Mutating a nanobody against a Burkholderia pyrrocinia DUF2844 protein

The target was a DUF2844 domain-containing protein from Burkholderia pyrrocinia, and the sequence used may represent just one domain of it. The site spanned several strands and the neighbouring helices and loops.

Target sequence: MRISYLCRAAIIAVLAHASASHAHLGGNVSSVNTDQSVLRATRMTESAQRYTIHQMTLPRGTLVREYVSPAGVVFGVSWHGPVMPNLKQILGSYSTEAGNGAKAFREKYPGLGPVLVANSNLSMVTAGHMGGYVGHAFLRQSMPAGVTGRDIK

Starting nanobody (VHH) sequence: QVQLQESGGGVVGPGGSLRLACAFSGRISGNFAIAWFRQTPGEERDFVAAIFLSSDIISYGDFVEGRFTITRDNAKNTVNLQMNFLKPEDTADYYCAAIQVTGGRPTAAYWGQGTQVTVSS

Modelled complex:
């Protein structure tokens, strides 16, 4: 009885951590961590002077990098790989705004492969190149001082 | 408000190389890409390559197949297109363009006058 209760509680905690295996744009990555193998991503963490980078390798080989400010906000994401990542998940609440911007851009520039979205806060570039997809999105109002879109790669 | 001038076009044999340059000037901030397009008579413009100035993200059209390389020279406000292994099918007028989004809205591109590339068989 007591052991199965503790196992159930641990399983619930693991599932909660699995939901937070990688953050999305504008989210907070204040906690955790931890265990890894969350599901299907391999994770590495790299610290730079003005931010922390969490790099995830998704099952089909696409790399996703999440850029976290000292305030704990995911201010940027980037991707590079053979398959487009799930942008709804990576962009979180910004996915609708990004989708609307992409639609407007494609209507203005039909037949142009890459897409540029730029409004007051959200910037995004999506592009494909030979053998793979590449892109990034970032929140200008959440970027640490001295950080630019060129750092989010 | 952005001015663009292409250079470097010319005539070359199959398998040859050319280096195009796009010099740009004017008020450029933030949300620009410099892109190359090409056009043959009677056809629509084809996307060749782009570099996004705020990110250095680069994209190529599918027909490029690794033969072309786009680079930026920040000191000269120039975007270059190195074209290698040229084929007769690459014969076209090559245009650079400044593509921008302002206030969340994509606006009309600024275009250069073009430079002719001829690959004679």
């Amino acid at each position: 009885m007591r052991i199965s209760y503790l196992c159930r509680a641990a399983i619930i905690a693991v599932l909660a951590h699995a939901s937070a295996s990688h953050a999305h744009l504008g989210g907070n990555v204040s906690s955790v961590n931890t265990d890894q193998s969350v599901l299907r991503a391999t994770r590495m963490t790299e610290s730079a002077q003005r931010y922390t980078i969490h790099q995830m390798t998704l099952p089909r080989g696409t790399l996703v990098r999440e850029y976290v400010s000292p305030a704990g906000v995911v201010f940027g994401v980037s991707w590079h790989g053979p398959v487009m990542p799930n942008l709804k998940q990576i962009l979180g609440s910004y996915s609708t705004e990004a989708g609307n911007g992409a639609k407007a851009f494609r209507e203005k520039y039909p037949g142009l492969g890459p897409v540029l979205v730029a409004n007051s806060n959200l910037s995004m570039v999506t592009a494909g190149h030979m053998g793979g997809y590449v892109g990034h999105a970032f929140l200008r109002q959440s970027m640490p001082a001295g950080v630019t879109g060129r750092d989010i790669k | 408000q952005v001015q663009l001038q292409e250079s470097g076009g010319g005539v070359v044999g199959p398998g040859g190389s050319l280096r195009l340059a796009c010099a740009f000037s004017g008020r450029i901030s933030g949300n620009f890409a410099i892109a190359w397009f090409r056009q043959t008579p009677g056809e629509e413009r084809d996307f060749v390559a782009a570099i996004f100035l705020s990110s250095d993200i680069i994209s190529y059209g599918d027909f490029v197949e690794g033969r072309f390389t786009i680079t930026r020279d920040n000191a000269k406000n120039t975007v270059n297109l190195q074209m290698n292994f040229l084929k007769p099918e690459d014969t076209a007028d090559y245009y650079c363009a400044a593509i921008q989004v302002t206030g969340g809205r994509p606006t009309a591109a600024y275009w250069g006058q073009g430079t002719q590339v001829t690959v004679s068989s």

All structures and binding effects here were computed rather than measured, so they may be mistaken. Numbering runs sequentially along each chain and follows no antibody scheme.

In the starting model, the binder's CDR2 lay across target P114, L116, V125 and H136 and reached R150. CDR3 covered target F105, Y109 and A118, while framework residues F37 and F47 rested against target L112. Each design was made from the running best and compared with it.

With S to E at position 54, the nanobody was predicted to bind better. This CDR2 serine had made a backbone hydrogen bond with target R150, whereas the glutamate formed a salt bridge with target R140. Binder V101 also gained contact with target V117, and binder T107 and A109 lost their backbone hydrogen bonds to target Y109. Pairing an acid with the arginine probably outweighed those losses. This became the running best, and E54 was carried forward.

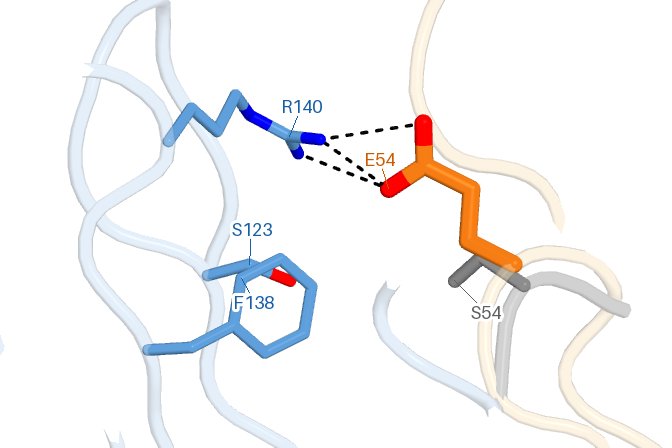
S to E at position 54, with the old side chain in gray, the new one in orange, and target S123, F138 and R140 in blue. In every panel, a dashed line is a polar contact in that particular model; the text counts only contacts that most of the models share.

The modelled interaction suffered badly with F to S at position 52, E to M at 54, T to I at 102 and P to G at 106. Serine 52 kept target V125 but gave up P114 and L116, and methionine could not pair with target R140. Glycine 106 lost the proline's hold on target A104, F105, K108 and Y109, and isoleucine 102 found no lasting partner. Lost nonpolar surface and the lost charge pair could both have contributed.

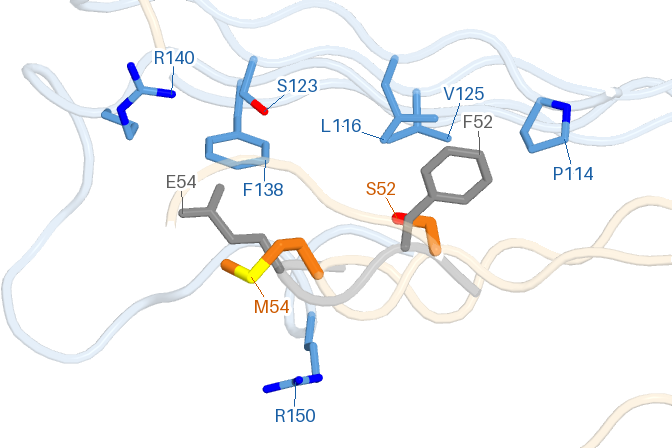
E to M at position 54 and F to S at 52, near target P114, L116, V125, R140 and R150.

Mutating A to L at position 33 left predicted binding about the same. The CDR1 alanine had only grazed target L116, while leucine sat against both L116 and F105, and binder F52 picked up target V115. The extra hydrophobic contact brought no clear benefit, so the running best kept its alanine.

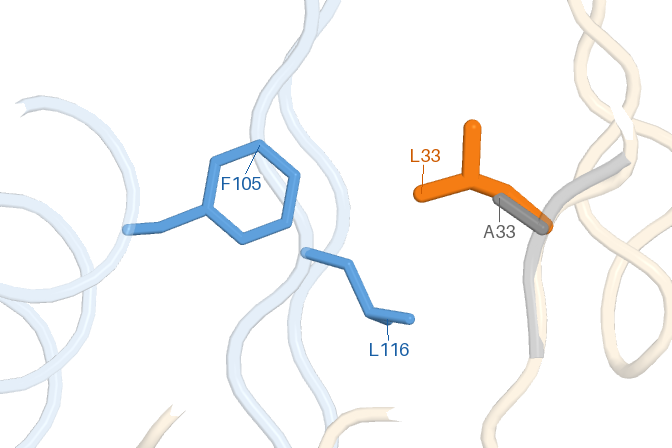
A to L at position 33, beside target F105 and L116.

When F to R at position 32, E to S at 54, S to K at 55 and I to P at 99 were combined, the binder was expected to bind far worse. No reliable pose emerged, so only the old contacts offered clues. The mutations removed the acid paired with target R140, put a positive charge near an arginine-bearing patch, and replaced the isoleucine lying against target F105 and Y109 with a backbone-constraining proline. Any of these might have hurt.

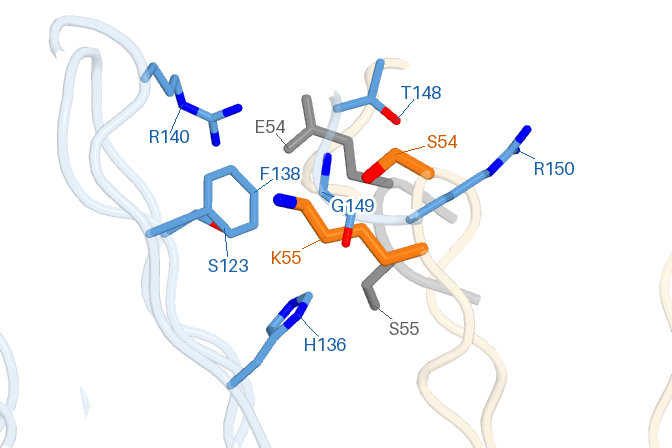
S to K at position 55 and E to S at 54, laid onto the earlier design's pose near target H136, R140 and R150.

For N to V at position 31, F to K at 52, I to M at 99 and P to I at 106, the computed interaction suffered greatly. This variant could not be placed with confidence either. In the running best, binder N31 had hydrogen-bonded to target S123, which a valine side chain cannot do. Binder F52 had occupied a nonpolar patch that seemed a poor home for lysine, though no single cause was isolated.

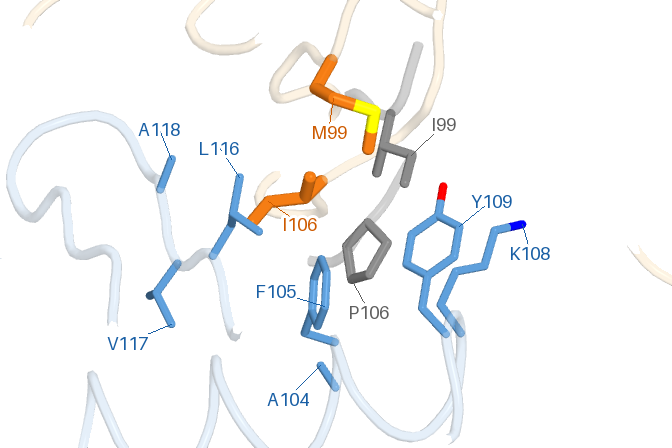
P to I at position 106 and I to M at 99, with target A104, F105, K108 and Y109.

The mutant with F to P at position 32, E to S at 54, I to L at 99 and V to A at 101 had sharply diminished predicted binding. The salt bridge to target R140 disappeared, and proline 32 stayed as peripheral as the phenylalanine had been. Leucine 99 and alanine 101 both lost target F105, and the alanine also lost target A118. Backbone hydrogen bonds to target Y109 returned, but apparently could not offset the combined changes.

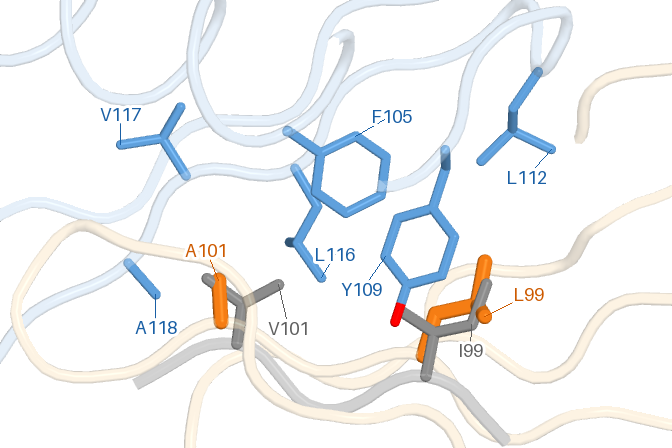
V to A at position 101 and I to L at 99, among target F105, Y109, L116, V117 and A118.

With G to F at position 104 alone, the nanobody was predicted to bind far worse. The backbone hydrogen bond with target A118 survived, and the ring added contacts with target E97, V117, A118, N119 and L122. Those contacts did not explain the drop. Glycine permits loop shapes that other residues find costly, so the ring may have been awkward within this particular CDR3 sequence.

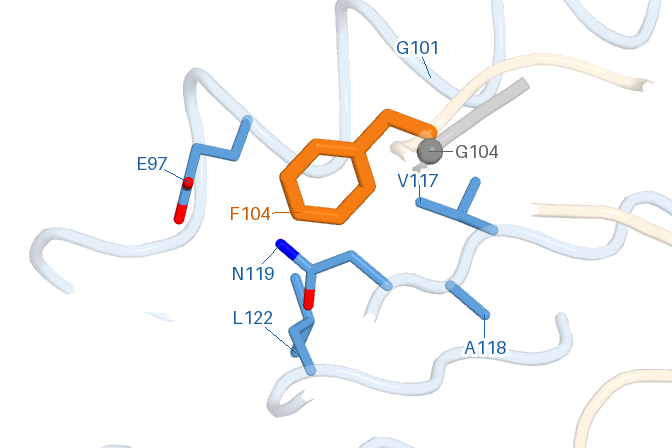
G to F at position 104, near target E97, V117, A118, N119 and L122.

The modelled interaction suffered with F to D at position 52, G to F at 104, R to K at 105 and A to N at 108. Aspartate 52 kept only target V125, putting a charge where a ring had also covered P114 and L116. Binder F104 made the same contacts as before, lysine 105 made no stable ones, and asparagine 108 hydrogen-bonded to target K108. The setback was milder than with F104 alone, hinting that its effect depended on the surrounding sequence.

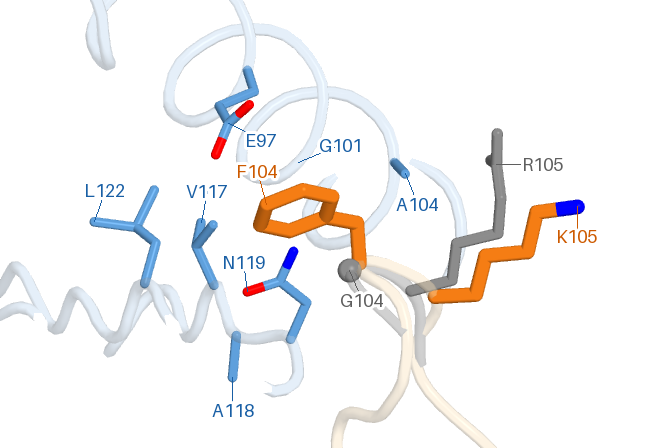
G to F at position 104 and R to K at 105, with target E97, A104, V117, A118 and L122.

Mutating I to Q at position 57 diminished predicted binding. Glutamine still touched target V125 and H136 but lost G135. Nearby, binder L53 lost its backbone hydrogen bond to target R150, and binder S55 exchanged its packing against target H136 for a hydrogen bond. This strand surface seemed to suit a branched hydrocarbon better than a polar amide.

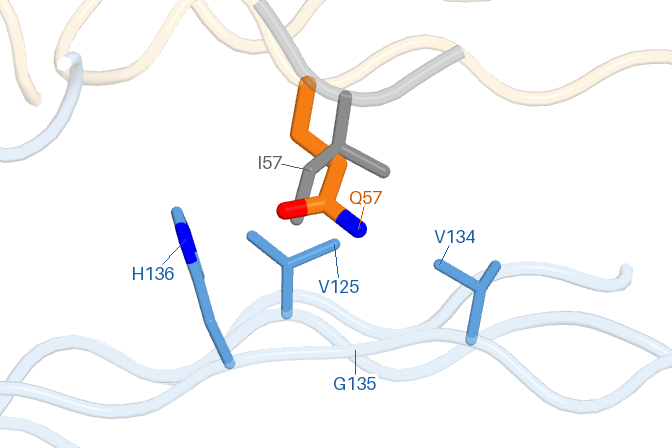
I to Q at position 57, beside target V125, V134, G135 and H136.

After I to V at position 99, the binder was expected to bind about equally well. Valine retained target F105 and Y109 despite being one carbon smaller. Binder N31 gained a hydrogen bond to target R140 and the backbone bonds to target Y109 reappeared, while binder V101 slipped off target V117. Either branched side chain seemed adequate, and the running best stayed unchanged.

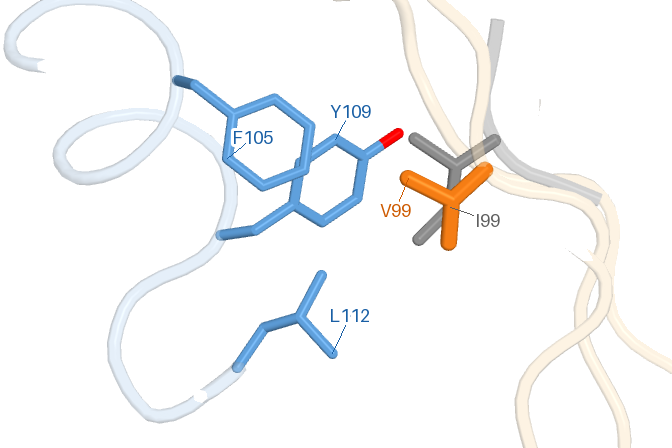
I to V at position 99, beside target F105, Y109 and L112.

The computed interaction with the variant carrying P to F at position 106 suffered severely. Proline had nestled against target A104, F105, K108 and Y109, but phenylalanine made no persistent contact. New contacts between binder T107 and target Y109 did not rescue it. Because this was a single mutation, it suggested that proline's compact shape or its restraint on the loop mattered more than hydrophobic bulk.

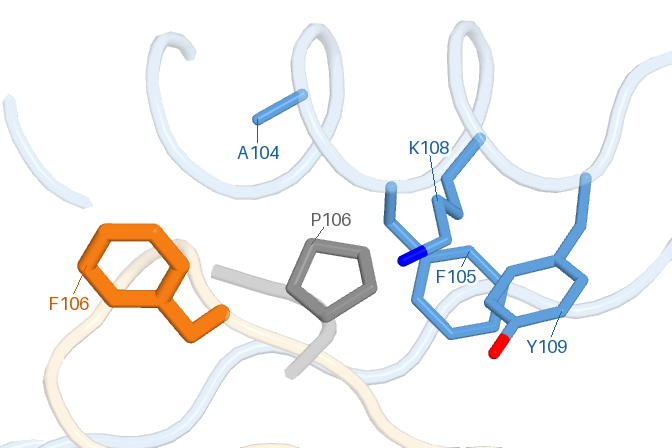
P to F at position 106, with target A104, F105, K108 and Y109.

The mutant combining I to L at position 57, V to L at 101, G to L at 103 and G to Q at 104 showed greatly diminished predicted binding. It had no dependable pose to inspect. Binder V101 had fitted between target F105 and the strand from L116 to A118, with both glycines close to that strand. Enlarging them all may have crowded CDR3, although the change at 57 could also have contributed.

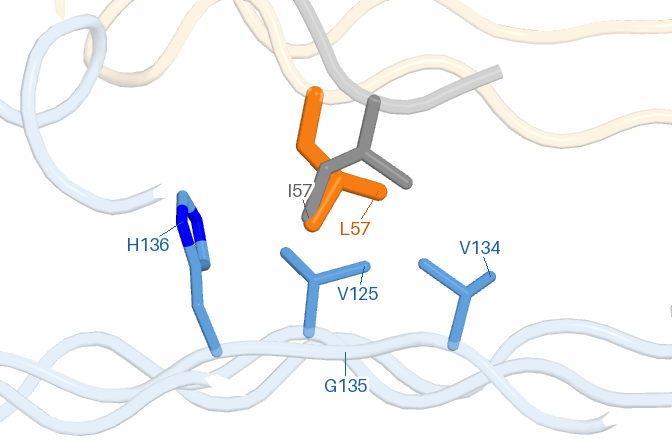
I to L at position 57, with target V125, V134, G135 and H136.

Given F to Y at position 52, S to N at 55, G to H at 103 and P to D at 106, the nanobody was predicted to bind far worse. Tyrosine 52 traded target P114 for H136, asparagine 55 hydrogen-bonded to that same histidine, and histidine 103 remained marginal. Aspartate 106 lost the proline's contacts, and binder E54 lost its salt bridge to target R140. Both losses were plausible causes, given the single mutations at those positions.

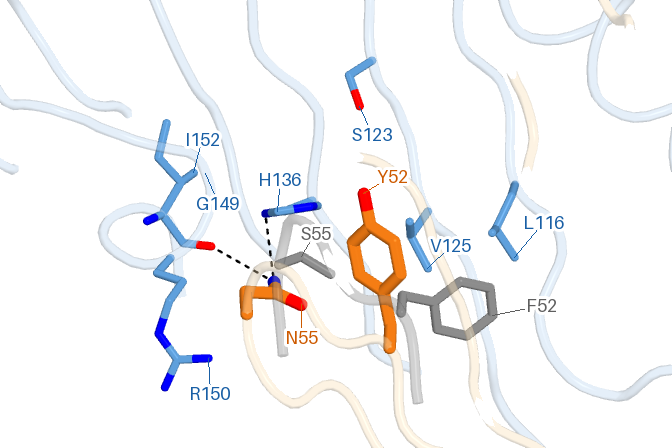
F to Y at position 52 and S to N at 55, near target L116, V125, H136 and R150.

The modelled interaction suffered heavily with N to D at position 31, I to N at 57, I to Y at 99 and P to Y at 106. The pose was too uncertain to give new contacts. A polar amide at 57 and an aromatic ring at 106 did echo mutations that had each been unfavorable alone.

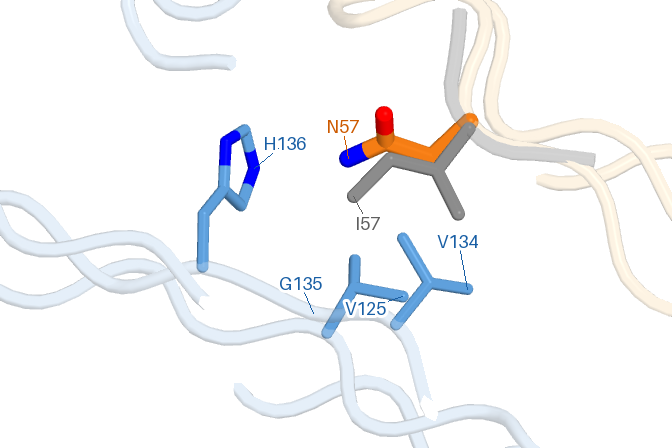
I to N at position 57, laid onto the earlier design's pose beside target V125, V134, G135 and H136.

The mutant with I to L at position 99, T to V at 102, G to F at 104 and T to L at 107 had enhanced predicted binding. Leucine 99 kept target Y109 but lost F105, and valine 102, like the threonine, only brushed target A118. Binder F104 again reached target E97, V117, A118, N119 and L122 while keeping its backbone bond. Leucine 107 gained a backbone hydrogen bond to target Y109, and binder N31 bonded to target R140. Meanwhile, binder V101 lost target V117 and A118, and binder P106 lost target Y109. Since F104 and L99 had previously appeared in poorer designs, the changes at 102 and 107 may have helped the loop accommodate them, but no mutation could be credited individually. All four were carried into the running best.

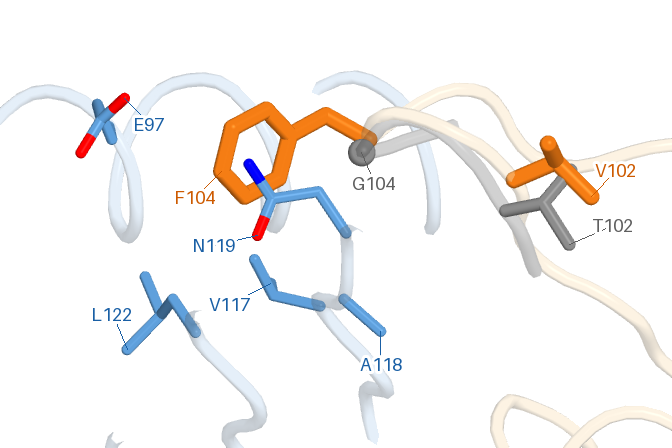
G to F at position 104 and T to V at 102, near target E97, V117, A118, N119 and L122.

That design was the best overall, carrying E54, L99, V102, F104 and L107. It was predicted to bind far better than the starting nanobody, and its interface was modelled with confidence.

Final nanobody sequence: QVQLQESGGGVVGPGGSLRLACAFSGRISGNFAIAWFRQTPGEERDFVAAIFLESDIISYGDFVEGRFTITRDNAKNTVNLQMNFLKPEDTADYYCAALQVVGFRPLAAYWGQGTQVTVSS

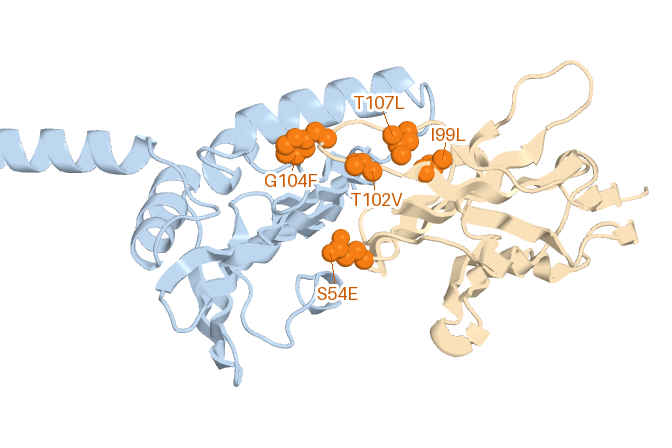
The whole final complex, with the target in pale blue, the binder in pale orange, and side chains that differ from the start as orange spheres.

In CDR2, the predictions favored glutamate at 54 to pair with target R140, and isoleucine at 57 against target V125, G135 and H136. They were also consistent with keeping phenylalanine at 52 over target P114, L116 and V125, though it was never mutated alone. In CDR3, they favored proline at 106 against the target helix around F105, a medium aliphatic residue at 99 beside target Y109 and, less certainly, valine at 101 between target F105 and L116. Phenylalanine at 104 was favored only in the company of L99, V102 and L107. The predictions argued against replacing P106, putting a polar amide at 57, giving up the acid at 54, or assuming that a larger side chain would help simply because it touched more of the target.